# Designing a minibinder against a bacterial thioredoxin-like protein

How does a small protein grip a surface where β-strands, greasy side chains and charges lie side by side? It must cover nonpolar groups while finding partners for the polar ones it takes out of water. That is the problem posed by our target, a bacterial thioredoxin-like fold domain-containing protein. Every structure here is predicted, and every verdict on binding comes from scoring those models, not from experiment.

Target sequence: MPLLSPQDEQVLTKHLSAMEKRVEVVLFSQAIGGGESGVVAKQVLDEVARLNDKITIVEKNFILDLDDRAKYGVDKSPAIVILSDGHYTRMRMFGAPTGYEFVGLVEAILIAGTGRVDLEEKTLEMLATVDKPTHIQVFSTPT

Starting binder: SEERTIIVKASGGDGIAPKIKKTVASKNLAVKSGLVFLFDLEFADADDDADIDADENATVVTSVEELLEALQ

In silico complex, binder last:
Amino acid sequence: MPLLSPQDEQVLTKHLSAMEKRVEVVLFSQAIGGGESGVVAKQVLDEVARLNDKITIVEKNFILDLDDRAKYGVDKSPAIVILSDGHYTRMRMFGAPTGYEFVGLVEAILIAGTGRVDLEEKTLEMLATVDKPTHIQVFSTPT
Amino acid sequence: SEERTIIVKASGGDGIAPKIKKTVASKNLAVKSGLVFLFDLEFADADDDADIDADENATVVTSVEELLEALQ
């Protein structure tokens, strides 16, 4: 049973038409013992990837692919890592990207695929002055 | 030498996550110009009650405005 409605696919296809760069979406999941979240994550990613050929899903085994896990700092499953034209964007998502979190996944793909963000010029000027390495963790609730 | 950590505790209904992605991604896009990637962005599992107390040095913010202030 598809997770995206035909209407959602139509809207998403239009947004994804702006893609200029190849986006690889790397999914770390467990073949055995991982529960439903890895299966749901794979289904969501497959449905999105069918809408634009610049999006490629790359599956990794959370248990066996230890070098790749270390490369991206992946310590939980399922995990999603975003590459743009082969470069690690330093964007990671954990858990199945469903419901409200799906919007975040699509935004990450579009940013990686277009190389553009819709931020005010004042904000961009301030961000250009930041020179400290920073890890940003976002914890969100449905409400 | 160590990366500073900012924890954003956001209500899902506020649209904060997309704004944070946009805010962080603008700096990471500089890699094509030869600038250094400074931001590492992690969206935590919605069911993960991250032990925020485990990182006593992390800055905790609850809005995009607070995030931008903390980045300065």

Residues numbered up to 72 below are the binder's, and higher numbers are the target's. Each mutant is made from, and compared with, the best design so far, called the reference.

## 1. What happens with E3→N and R4→L at the start of strand 1, plus V24→I in helix 1?

The mutant scores far below the reference and has no reliable docked model. E3 had a salt bridge with target R90, which neutral asparagine cannot make. R4 hydrogen-bonded to T134 and V24 touched I136, so the cause is unresolved.

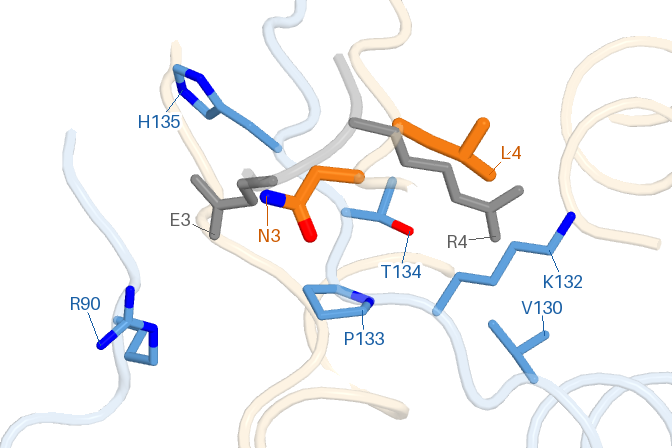
R4→L and E3→N near target R90 and K132–H135, with old side chains gray, new ones orange and target residues blue. Here and below, any dashes link polar atoms that lie close in one sampled model; the discussion ignores those that don't recur across predictions.

## 2. How does R4→Q fare alongside D40→N and E42→K in strand 2?

It is far inferior by the score, and its placement is uncertain. R4 sat near the like-charged target K132, but any relief there comes with the removal of two acids: D40 paired with R92, and E42 with K76 and R92. Losing both near basic residues may be costly in this arrangement.

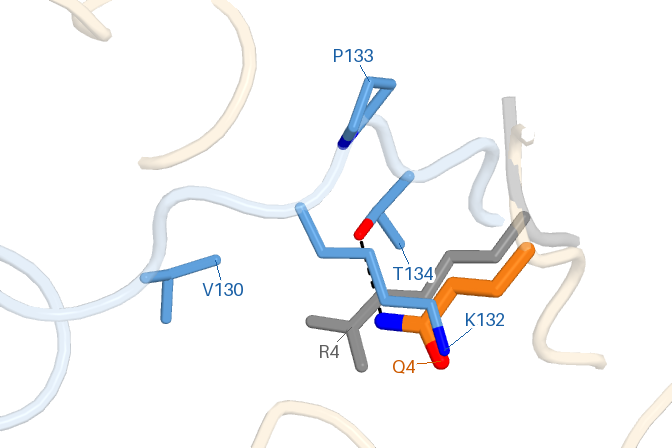
R4→Q beside target V130, K132, P133 and T134.

## 3. What about V8→D in strand 1 with F39→S in strand 2?

These are predicted to diminish binding sharply, leaving no trustworthy complex. V8 rested on target V138, while F39 filled a pocket formed by L127, V130, T134 and I136. A charge and a small polar group probably suit these largely nonpolar spots poorly.

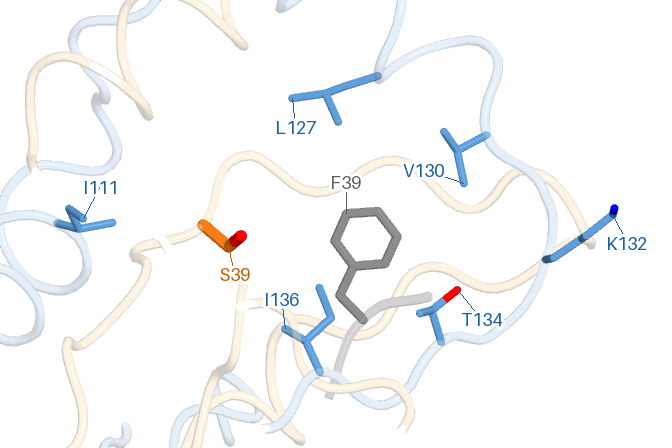
F39→S, laid onto the earlier pose, near target L127, V130, T134 and I136.

## 4. What do A46→L in helix 2 and L68→Y in helix 3 change?

The pair is predicted to be neutral, so the starting design stays. L46 reaches target F139 and S140, where alanine only grazed the surface, and Y68 meets T123 and M126 as leucine did. More contact need not mean a better score.

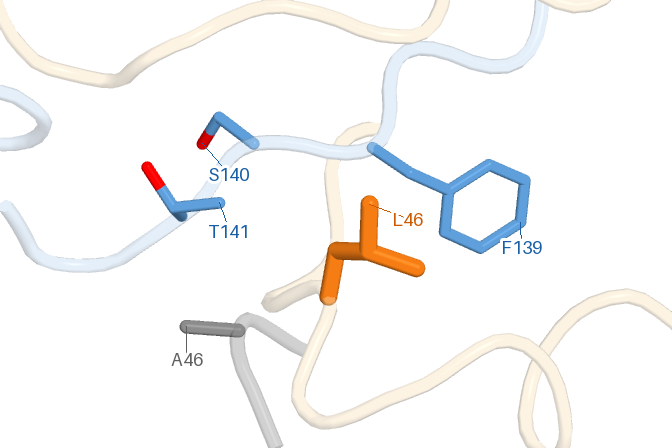
A46→L beside target F139, S140 and T141, with the old binder laid onto the new pose.

## 5. Where do I20→E in helix 1, E42→P in strand 2 and A46→G in helix 2 lead?

They are predicted to be strongly deleterious, and no convincing pose emerges. I20 lay against target V138, an awkward neighbor for a charge. E42 paired its backbone with I136 and V138, and proline lacks the amide hydrogen such pairing uses. Glycine may also loosen helix 2.

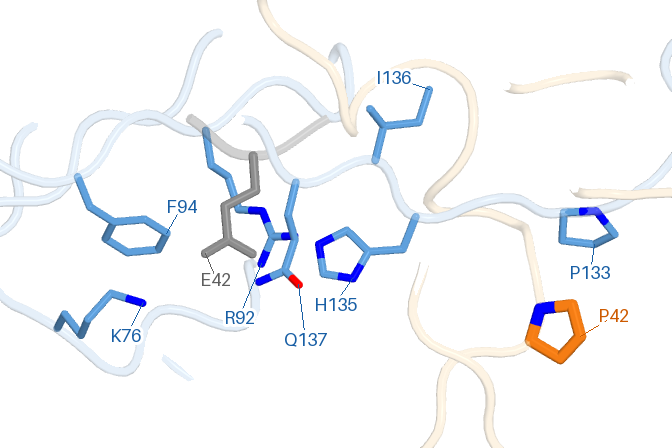
E42→P, laid onto the earlier pose, near target K76, R92, F94 and H135–Q137.

## 6. How does helix 1 respond to P18→Q, K21→M and S26→A?

This mutant is superior by the score and becomes the reference. K21 touched only target G104, whereas M21 spreads across M91, G104, E107, A108 and I111, plausibly because a flexible, uncharged chain suits that groove. Q18 meets V103 instead of E107, and A26 draws back from V117.

Strand 2 also appears to slide by two residues, with V36 now pairing with target T134, as L38 did at the start. No single edit can take the credit.

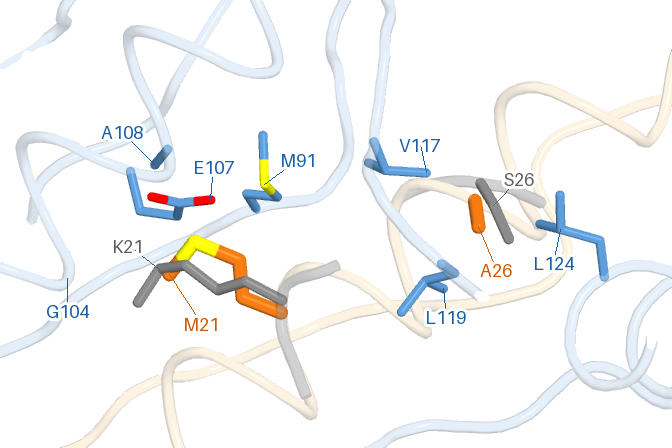
K21→M and S26→A among target M91, G104, E107, A108, V117, L119 and L124.

## 7. What follows from V8→E in strand 1, K22→M in helix 1 and L68→N in helix 3?

The combination is expected to hurt. E8 keeps its backbone bonds but loses valine's contact with target V138, and M22 gives up lysine's salt bridges to E107 and D118. Either loss could matter, while N68 still touches M126.

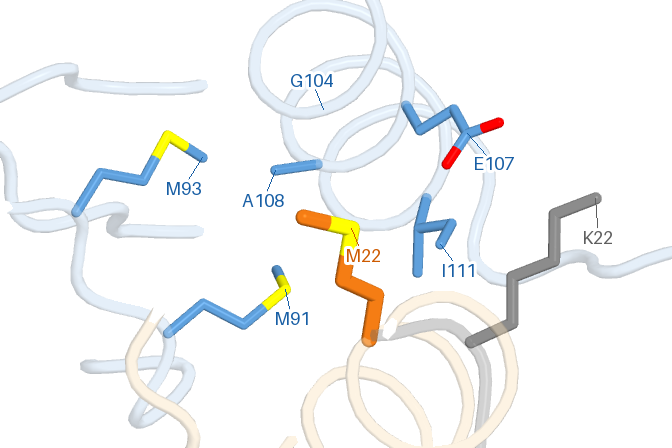
K22→M near target E107, A108 and I111, with the old binder laid onto the new pose.

## 8. What comes of I20→V in helix 1 and F43→Y in strand 2?

They are predicted to boost binding, and both are carried forward. V20 keeps the contact with target V138. F43 lay along M93–P97 and E101, but Y43 retains only E101. Elsewhere, binder V24, L29 and E42 gain contacts with I136, R116 and K76, respectively. The contacts give no clear reason for the improvement.

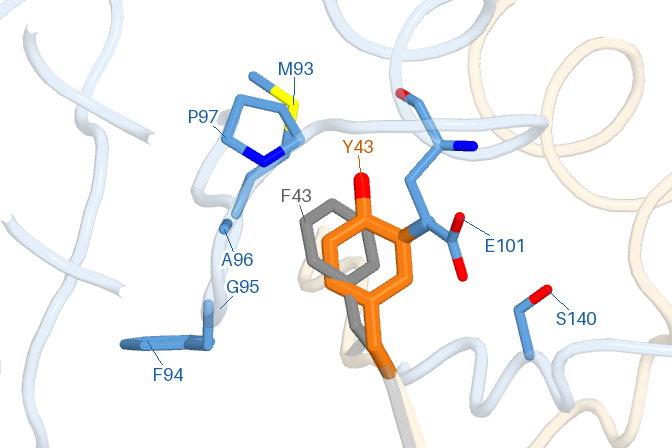
F43→Y near target M93–P97, E101 and S140.

## 9. What is the effect of A17→V, Q18→W and A25→D in helix 1?

The mutant falls far below the reference in score. V17 settles against target V138, and W18 adds E107 to the existing V103 contact. However, D25 puts a charge against I111 and V117, and binder M21 loses I111. Burying that acid is a plausible cost.

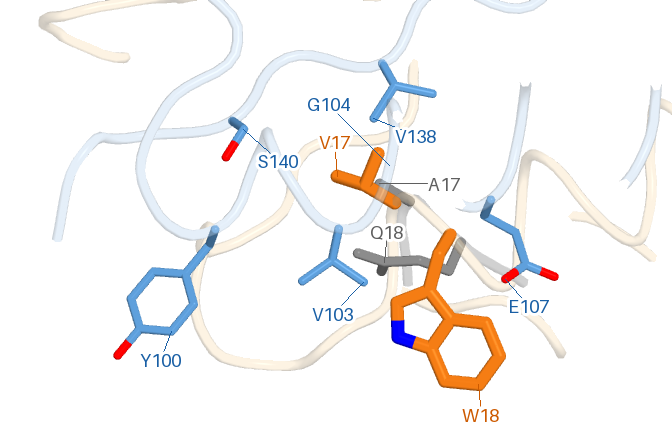
Q18→W and A17→V near target Y100, V103, G104, E107 and V138.

## 10. How do V24→L in helix 1, F39→Y in strand 2 and A46→S in helix 2 perform?

Together they are predicted to be deleterious. L24 still touches target I136, and position 46 had little contact to lose. F39, in the shifted strand, paired with R90 and R92 and touched M91 and V138, whereas Y39 merely brushes V138. The strand seems displaced, though the tyrosine need not be the cause.

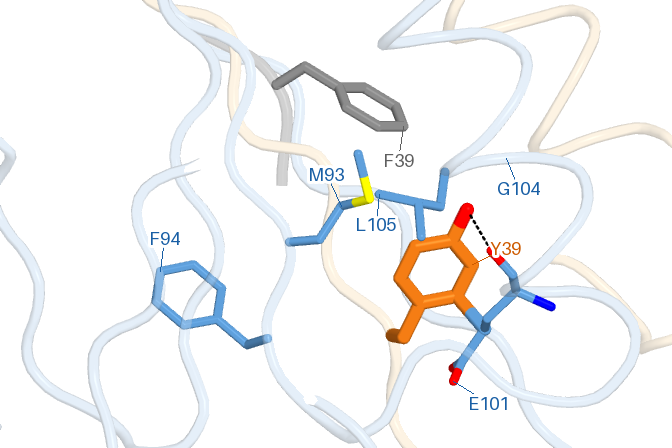
F39→Y near target M93, F94, E101, G104 and L105, with the old binder laid onto the new pose.

## 11. What happens at the end of strand 2 with E42→R and A44→F?

The score is about level with the reference. R42 trades the salt bridge to target K76 for one to D75, although it sits near the like-charged R92. F44 extends alanine's F139 contact to S140 and T141. Both keep their backbone bonds, which may explain the tolerance.

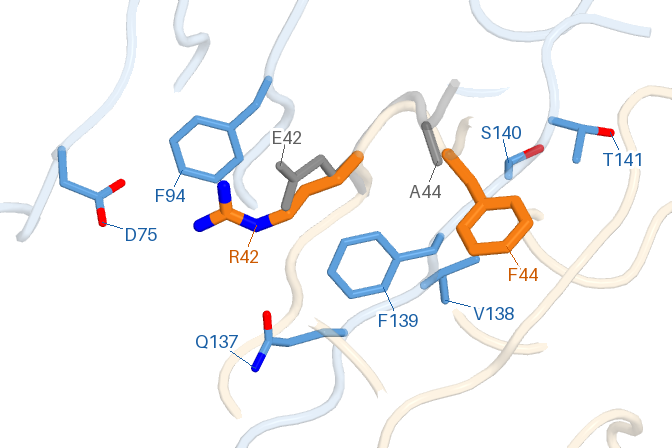
E42→R and A44→F beside target D75, F94 and Q137–T141.

## 12. What about I7→A in strand 1, N28→G in helix 1 and L38→Y in strand 2?

This set is inferior by the score. A7 still touches target F139, G28 loses a marginal contact, and Y38 adds Y88 to leucine's neighbors. Binder F37 loses L127, but the contacts offer no clear explanation. Glycine may destabilize the helix.

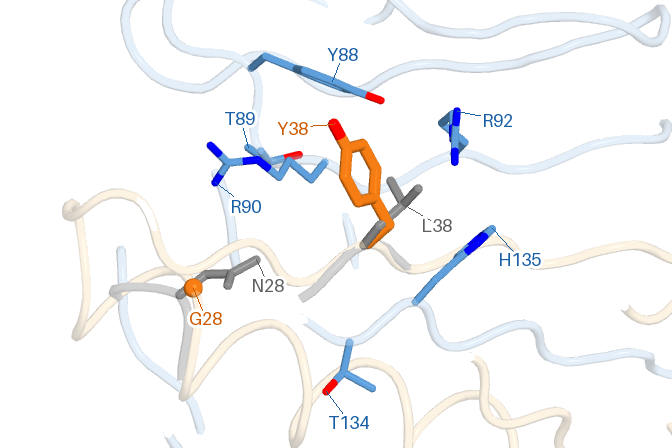
L38→Y and N28→G near target Y88–R90, R92, T134 and H135.

## 13. How do I6→Q in strand 1, F37→Y in strand 2 and D49→E in helix 2 compare?

They are expected to hurt badly. F37 had taken over the target pocket of L127, V130, T134 and I136, and Y37 all but leaves it, perhaps because a hydroxyl fits poorly there. Q6 also loses isoleucine's contact with T134, while E49 newly reaches T141.

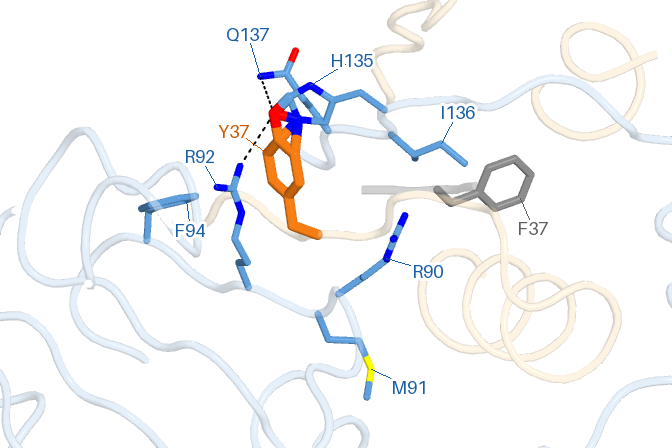
F37→Y near target R90–R92 and H135–Q137, with the old binder laid onto the new pose.

## 14. What do K22→G and T23→S in helix 1 do with I52→L in helix 2?

They are predicted to diminish binding. K22 lay across target V117 and L119, which glycine hardly reaches, and L52 loses isoleucine's hold on F139. S23 keeps L127. Lost nonpolar contact and a floppier helix are both reasonable suspects.

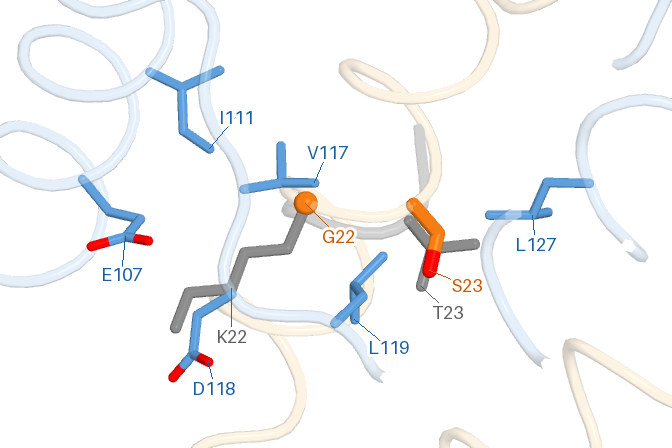
K22→G and T23→S near target E107, I111, V117–L119 and L127.

## 15. Where do V20→I in helix 1, F39→Y in strand 2 and A46→L in helix 2 leave us?

The predicted effect is neutral. I20 still meets target V138, and L46 reaches T141. This time Y39 keeps phenylalanine's backbone bonds and its contacts with M91 and V138, so tyrosine can be accommodated here.

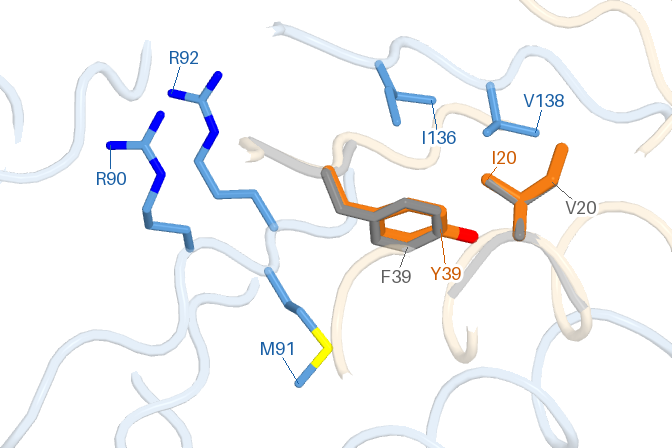
F39→Y and V20→I beside target R90–R92, I136 and V138.

## 16. What results from E2→R near the N-terminus and E42→V in strand 2?

The score hardly moves. Position 2 only skims target P133 either way. V42 loses the K76 salt bridge but keeps the F139 contact and backbone bonds to V138 and S140, suggesting that the acid is dispensable in this alignment.

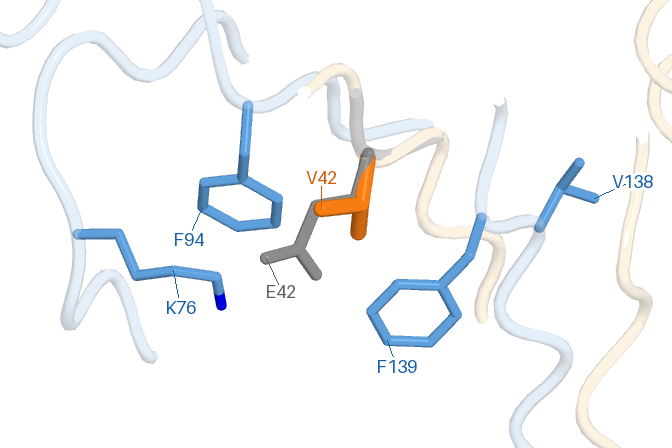
E42→V beside target K76, F94, V138 and F139.

## 17. What about T23→L and L29→R in helix 1, with L35→K in the following loop?

This mutant scores above the reference and replaces it. L23 covers target L119 as well as L127, suiting a nonpolar patch. L29 rested against G115 and R116, whereas R29 hydrogen-bonds to the backbone of I111 and G115, plausibly capping the end of a target helix. K35 stays against R90 but loses a backbone bond. The gain belongs to the three edits jointly.

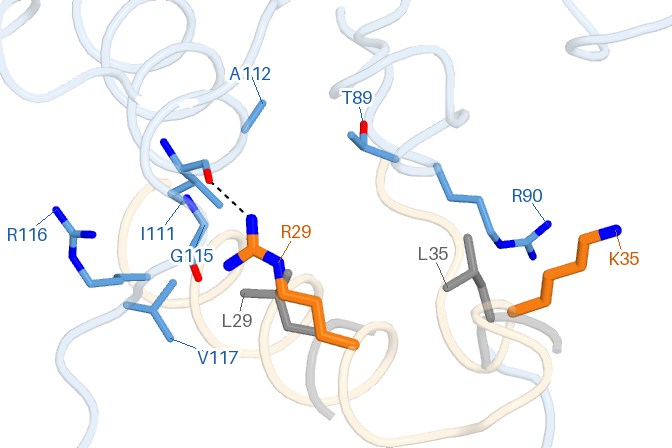
L29→R and L35→K near target T89, R90, I111, A112 and G115–V117.

## 18. How do V8→H in strand 1, M21→Y in helix 1 and F39→Y in strand 2 fare?

They score below the reference. H8 and Y39 preserve their predecessors' contacts. Y21 gains target I111 but loses G104 and E107, and binder R29 loses its bond to I111. A rigid ring may fit the groove less well than methionine.

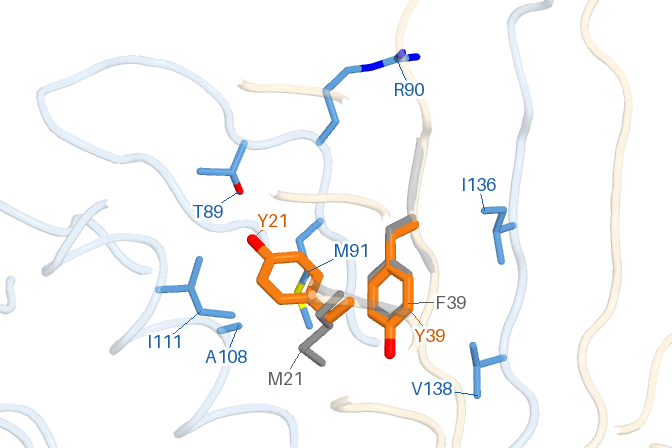
F39→Y and M21→Y near target T89–M91, A108, I111, I136 and V138.

## What does this target want?

The best design is mutant 17, which scores far above the start and has a confidently predicted interface. It carries P18→Q, I20→V, K21→M, T23→L, S26→A, L29→R, L35→K and F43→Y.

Final binder: SEERTIIVKASGGDGIAQKVMKLVAAKNRAVKSGKVFLFDLEYADADDDADIDADENATVVTSVEELLEALQ

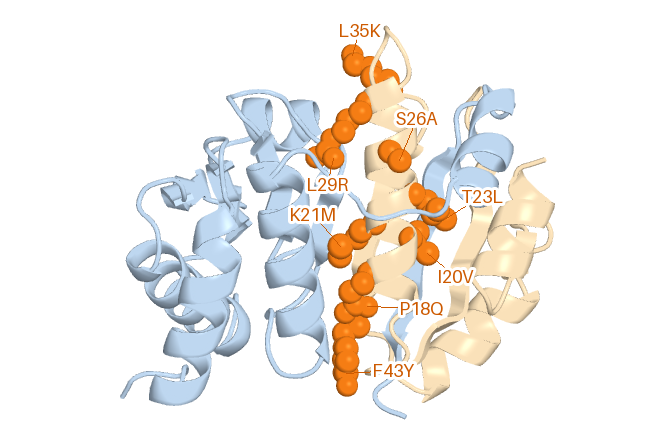
The final complex, with the target pale blue, the binder pale orange and side chains that differ from the start as orange spheres.

The predictions favor a binder whose strands pair with the target's backbone, strand 1 along P133–T141 and strand 2 along R90–F94 and T134–S140. They favor phenylalanine at binder position 37 for the L127/V130/I136 pocket, and aliphatic residues at 8 and 20 against V138. In helix 1, they favor methionine at 21, lysine at 22 near D118, leucine at 23 over L119 and L127, and arginine at 29 to meet backbone carbonyls. Binder E3 and D40 complement target R90 and R92, while 42 accepts varied side chains that preserve its backbone bonds.

Since edits came in groups, these preferences remain inferences. The models argue against acids at 8, 20 and 25, polar groups in the phenylalanine pocket, proline in a pairing strand and glycine in helix 1.